Scientist: The target is a PaaI family thioesterase from an Acidimicrobiales bacterium: MISAWPERAGHFEPDRFDVFDPGRCRMRQRVTAGDLRPGGTVSGPTLMQLADSASYALILGHLGDAALAVTTSLSIDFLRRPFGPELVADCELVKLGRSLIVCRVVIASAEEGAAPDPERPEAIANVTYSQSLV

The starting design is a 78-residue minibinder: QRVERWLRFAKNVFNAAVRMLNPPEKAEKRQQFDSLIEEARRAAEKSERDGNDDELREAQKEIARFLFRVFKQALALQ

The predicted pose of the binder on its target:
């Protein structure tokens, strides 16, 4: 639980959110060389980390203390090859239960600062968090 | 109403972000946050009068930038 916080810190740059509202956020990430596979597409692990980061940021606004919530499931479908130069994650809160929180994340590439094409998603993820006991 | 729901959302992020700061830093950030909250409330009142929410949206963006700056700072101390 504590180790998950430091790993997520690097993804919470101040200007990464186009939208940050109750129930919904849009998180943007620049693609760097370390994110790429041979052939120039963004790696699966990068997409998974972005989905988890966007979901985590959103639940902070609904739970307040993210140290009490842990990711228990992440499923992702890779639909199209992502080339960047930016990745845009549209995250929505699907379920805010007493113990289970579910977010759905749609990821697509876009030009710098531009909106992604809503008809051409590159990945779709469902991220489930479980709240710890206090 | 809508702005108060948003401000509560922002306060939740703030509370998560400052947990790891020492008391003087936490107090400093709290003071800055309260000031930003008051700016957003004033912008919301103006938006209701004018029917234009550009200033409110900008105030909300400034709050979000502040929150994630604090969050990044707090996690760098780990």
């Amino acid at each position: 639980m504590i180790s998950a916080w430091p790993e997520r810190a690097g993804h919470f740059e101040p200007d990464r959110f186009d939208v940050f509202d109750p129930g919904r956020c849009r998180m943007r990430q620049r693609v760097t060389a370390g994110d790429l596979r041979p052939g120039g597409t963004v790696s699966g692990p990068t997409l998974m980390q972005l989905a988890d980061s966007a979901s985590y940021a959103l639940i902070l606004g609904h739970l307040g203390d993210a140290a009490l919530a842990v990711t228990t499931s992440l499923s992702i479908d890779f639909l199209r090859r992502p080339f960047g130069p930016e990745l845009v994650a549209d995250c929505e809160l699907v379920k805010l239960g007493r113990s289970l929180i579910v977010c759905r994340v749609v990821i697509a590439s876009a030009e710098e600062g531009a909106a992604p094409d809503p008809e051409r998603p590159e990945a779709i993820a469902n991220v489930t968090y479980s709240q710890s006991l206090v | 109403q809508r702005v108060e729901r948003w401000l509560r959302f922002a306060k939740n992020v703030f509370n998560a972000a400052v947990r790891m700061l020492n008391p003087p830093e936490k107090a400093e950030k709290r003071q800055q946050f309260d000031s930003l909250i008051e700016e957003a409330r004033r912008a919301a009142e103006k938006s209701e009068r004018d029917g234009n929410d550009d200033e409110l949206r900008e105030a909300q963006k400034e709050i979000a930038r502040f929150l994630f700056r604090v969050f990044k700072q707090a996690l760098a101390l780990q």

How does it sit?

Colleague: Its first helix lies across target F20, D21 and P22 and the stretch from L58 to D65. Its third helix meets target W5, F12 to F17, F20, A57 and L60. All structures and outcomes here come from computation, not experiment.

Scientist: The first step is A10Y, in the binder's first helix, where alanine has no lasting target contact. What happens?

Colleague: Predicted binding is improved, and this becomes the running best. Y10 packs against target F20 and hydrogen-bonds to its backbone, which probably outweighs binder W6 losing its hydrogen bonds to target F20 and D21.

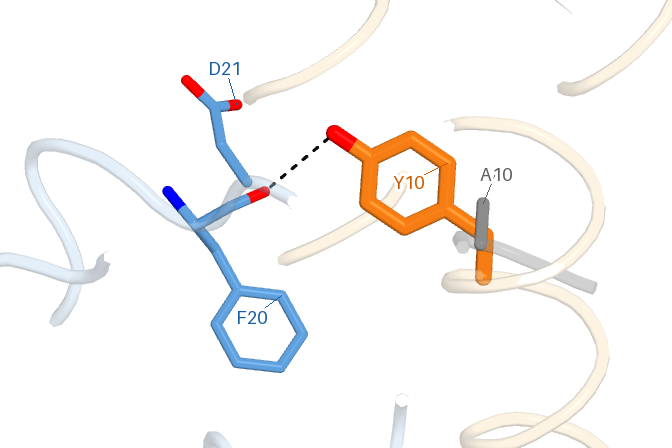
A10Y near target F20 and D21, with the old side chain gray, the new one orange and target residues blue. Dashes in these pictures mark polar contacts in a single prediction; a bond that most other predictions lack is treated as absent in the text.

Scientist: What about R65H, in the third helix? The arginine rests against target D15 and forms a salt bridge with it.

Colleague: It underperforms in silico. Histidine touches target P14 and hydrogen-bonds to D15, but a shorter, mostly neutral side chain is likely a poorer partner for that carboxylate.

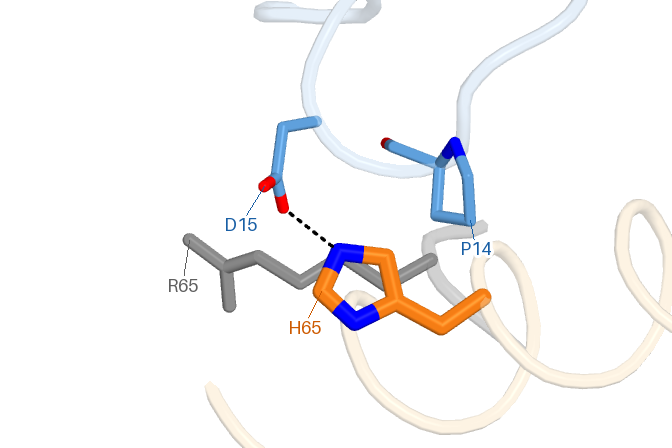
R65H with target P14 and D15.

Scientist: Binder F68, on the same helix, nestles among target F12, F17, F20 and A57. How does F68V fare?

Colleague: Predicted affinity is far lower. No reliable pose emerges, so any reason is tentative, but valine may be a poor fit for that aromatic cluster.

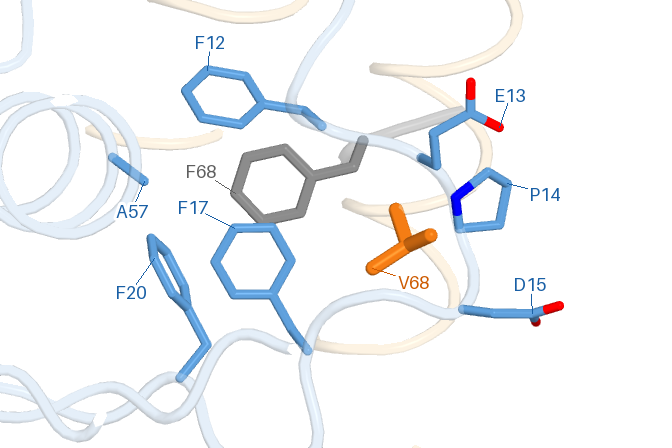
F68V with target residues including F12, F17, F20 and A57.

Scientist: And A17L, in the first helix, where alanine just grazes target W5?

Colleague: Predicted binding is reduced, so alanine stays. Leucine only brushes target L60, while binder Y10 and A64 lose hold of target F20. That loss seems to outweigh small gains at target P14 and D21.

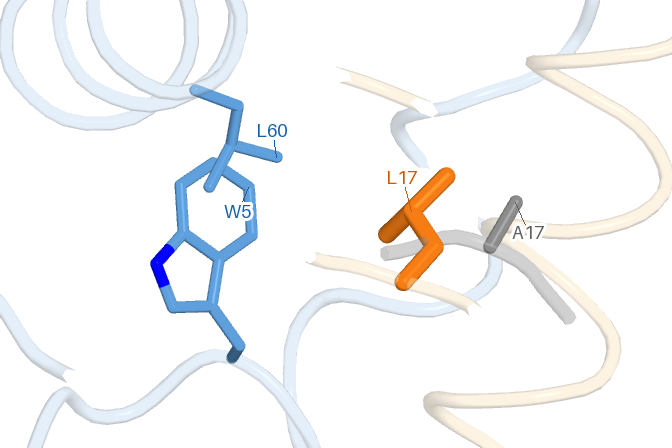
A17L with target W5 and L60.

Scientist: Binder F9, also in the first helix, contacts target F20, D21, P22, L58, G61 and H62. What does F9Y do?

Colleague: It underperforms by a wide margin in silico. Tyrosine keeps most of those neighbors but trades packing against L58 for a hydrogen bond to its backbone. The site may need phenylalanine's exact nonpolar shape.

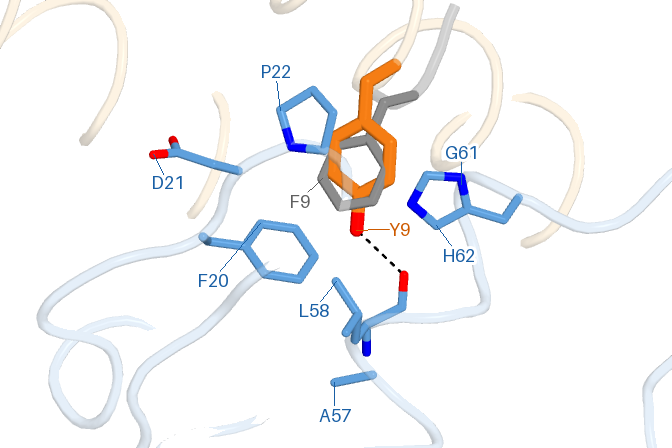
F9Y with target residues including F20, P22, L58 and H62.

Scientist: Next is V13A/R65V/Q78E. Binder V13 touches target F20 and L60, R65 pairs with target D15, and terminal Q78 rests on target P6.

Colleague: Predicted affinity is much lower. A13 keeps only F20, V65 hardly reaches D15, and E78 has no stable partner. Losing the salt bridge plausibly contributes, but the three substitutions cannot be separated.

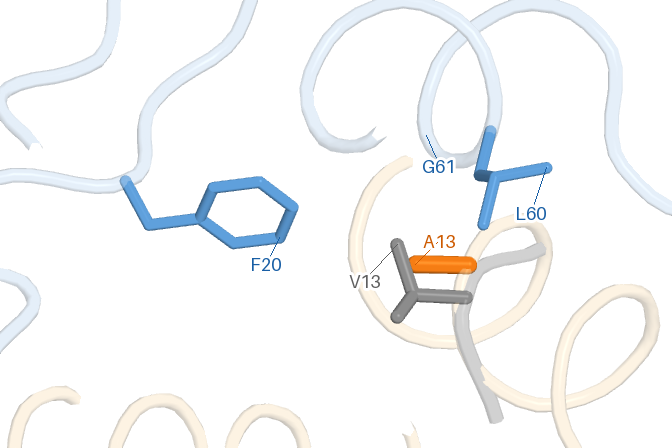
V13A with target F20, L60 and G61.

Scientist: What about R8S? This first-helix arginine only skims target G61.

Colleague: Predicted binding is essentially unchanged, and the running best stands. Serine skims G61 too, so the position appears peripheral.

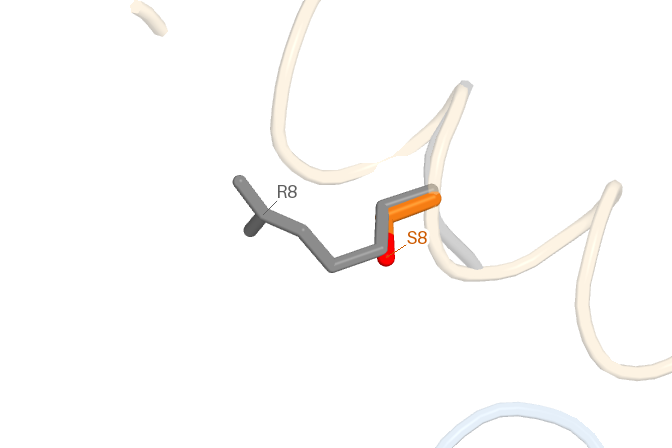
R8S, with no target residue near enough to be drawn.

Scientist: Back to binder F68, among target F12, F17, F20 and A57. How does F68Y compare?

Colleague: It greatly underperforms in silico. Tyrosine lies against target F12, E13 and P14, leaving F17, F20 and A57. The salt bridges from binder R65 to target D15 and binder K72 to target E13 also go. The hydroxyl may be unwelcome in the nonpolar cluster.

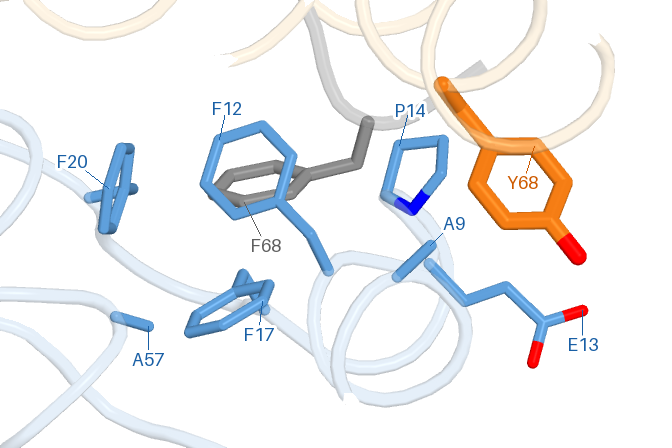
F68Y with target residues including F12, E13, P14, F17 and F20.

Scientist: And F68K, replacing that same ring?

Colleague: Predicted binding is sharply reduced. Lysine touches target P14 and forms a salt bridge with D15, while binder R65 loses its own. The charge apparently draws the side chain away from the aromatic cluster.

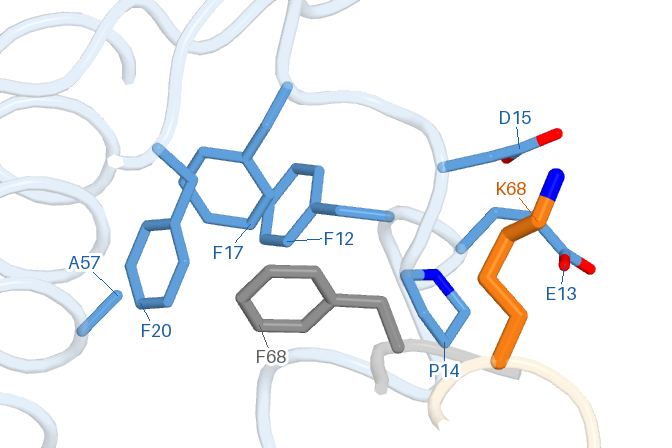
F68K with target residues including P14, D15, F17 and F20.

Scientist: Binder M20, late in the first helix, leans on target W5. What does M20N do?

Colleague: Predicted affinity is about the same, so methionine stays. Asparagine makes no lasting contact, but binder F68 now reaches target W5, which may compensate.

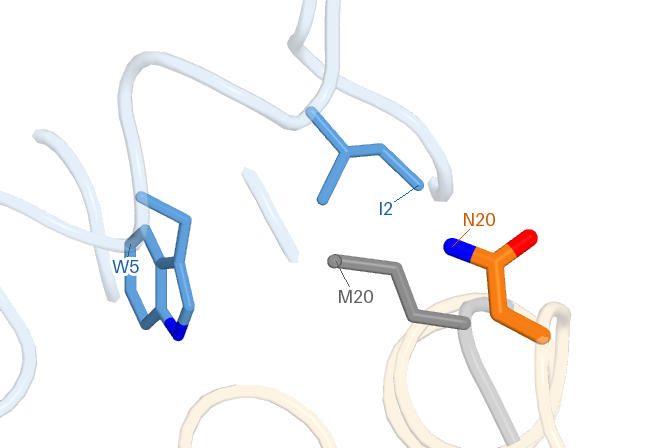
M20N with target I2 and W5.

Scientist: What about R65L, replacing the binder arginine paired with target D15?

Colleague: Predicted affinity drops steeply. Leucine merely grazes target P14, and binder F68 loses target A57. Together with histidine, this suggests that the position prefers a polar partner for D15 in this pose, ideally a positive one.

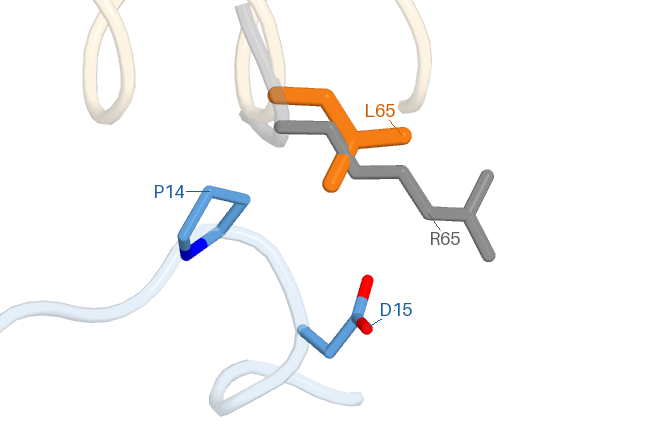
R65L with target P14 and D15.

Scientist: Then comes K29R/A44G/F68G. Binder K29 and A44, in the second helix, have no regular target contact, while F68 sits in the aromatic cluster.

Colleague: The combination underperforms in silico. R29 and G44 remain out of contact, and G68 scarcely touches target P14. The missing ring is the likeliest cause, though this step does not isolate it.

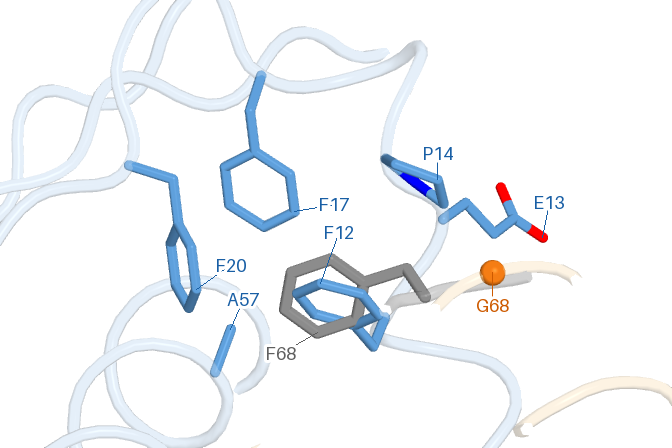
F68G with target residues including F12, P14, F17 and F20.

Scientist: How about L21I/K26R/R69L? Binder L21, in a loop, and K26, in the second helix, have no steady partners. R69, in the third, lies against target P14.

Colleague: Predicted binding is greatly reduced. I21 and R26 still lack partners and L69 still meets P14, so local contacts explain little. Binder Y10 and A64 stop packing against target F20, perhaps an indirect effect.

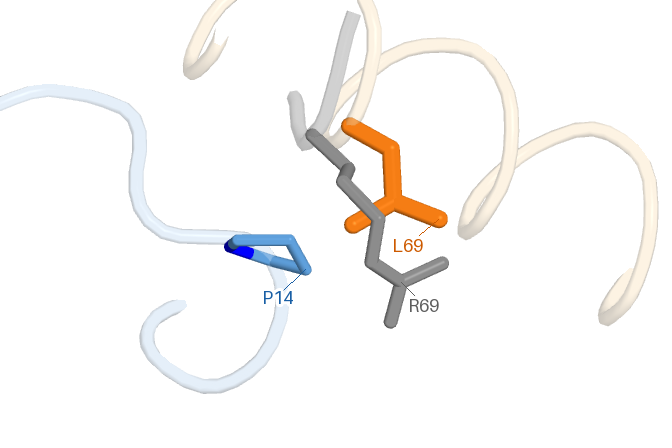
R69L with target P14.

Scientist: What does F9M do, replacing the binder ring that spans target F20 to P22, L58, G61 and H62?

Colleague: Predicted affinity is far lower. Methionine keeps those contacts except L58. Like tyrosine, it stops packing there, so being hydrophobic seems insufficient without the right shape.

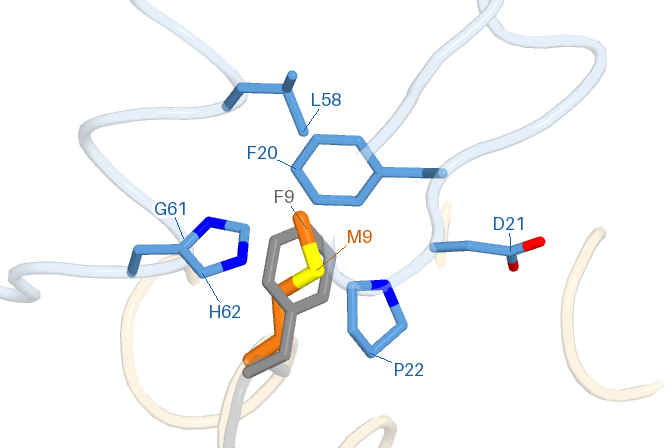
F9M with target F20, D21, P22, L58, G61 and H62.

Scientist: Next is W6Q/V13A/Q60K. In the first helix, binder W6 rests on target P22, and V13 on target F20 and L60. Binder Q60, in the third, grazes target D21.

Colleague: This outperforms the running best in silico and replaces it. Q6 keeps P22 and hydrogen-bonds to D21, A13 keeps F20, and K60 has no stable contact. The pose shifts, bringing binder A16 onto target L60 and binder L67 onto target F20.

That packing may offset the costs: binder Y10 loses its hydrogen bond, and R65 loses its salt bridge and sits near the like charge of target R16. No single substitution can be credited, and V13A also appeared in a combination that underperformed.

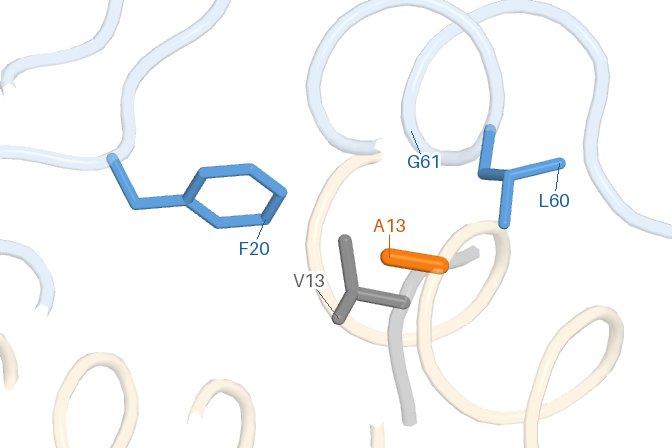
V13A with target F20, L60 and G61.

Scientist: In this pose, binder F68 lies against target D15, R16, F17 and M27. What does F68G do alone?

Colleague: Predicted binding is reduced, so the ring stays. Glycine only brushes D15, R16 and F17. Binder K72 gains a salt bridge to target D15, but that apparently cannot replace the ring's packing. Glycine may also loosen the helix.

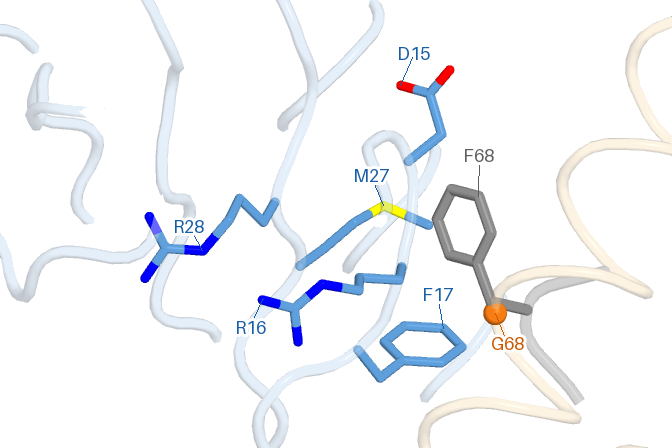
F68G with target D15, R16, F17, M27 and R28.

Scientist: And A17L on this running best, where binder A17 has no lasting contact?

Colleague: Predicted affinity is higher, and the substitution is kept. Leucine packs against target L60, and the pose shifts again, bringing binder F71 onto target M27 and S53. The same substitution underperformed earlier, so the intervening changes probably let leucine sit properly against L60.

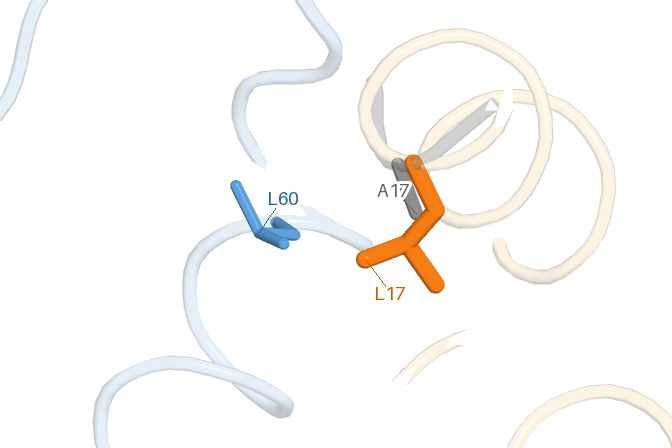
A17L with target L60.

Scientist: Which design is best overall?

Colleague: The one carrying W6Q/A10Y/V13A/A17L/Q60K, which far outperforms the start in silico and has a confidently predicted interface: QRVERQLRFYKNAFNALVRMLNPPEKAEKRQQFDSLIEEARRAAEKSERDGNDDELREAKKEIARFLFRVFKQALALQ

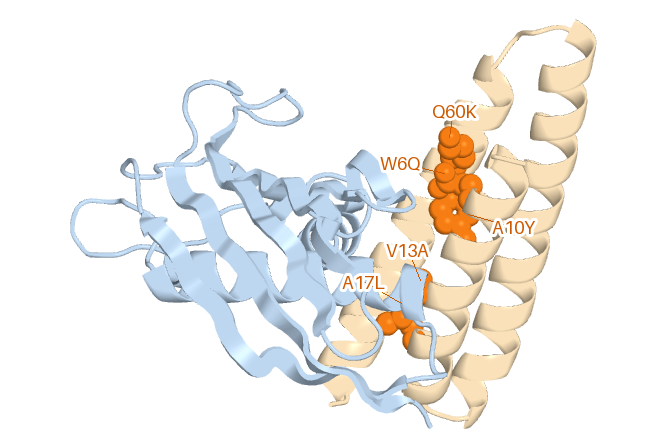
The final complex, with the target pale blue, the binder pale orange and side chains that differ from the start as orange spheres.

Scientist: So what does this target want from a binder?

Colleague: The predictions favor phenylalanine at binder positions 9 and 68. F9 fits between target F20 to P22 and the helical L58, G61 and H62, while F68 covers target F17 and M27 in the final pose. Smaller, hydroxylated, flexible or charged replacements tried at these positions all lower predicted affinity.

They also favor nonpolar coverage of target F20, by binder Y10, A13 and L67, and of target L60, by binder A13, A16 and L17. Binder F71 adds packing on target M27, S53, Y56 and A57. Amide side chains supply hydrogen bonds, from binder Q6 to target F20 and D21 and from binder N12 to target G61. Binder positions 8 and 20 look tolerant.

Other preferences depend on the pose: arginine at binder 65 is favored while it can pair with target D15, and leucine at 17 only when it can settle on target L60. Above all, the predictions argue against giving up either phenylalanine's packing for a new hydrogen bond or salt bridge.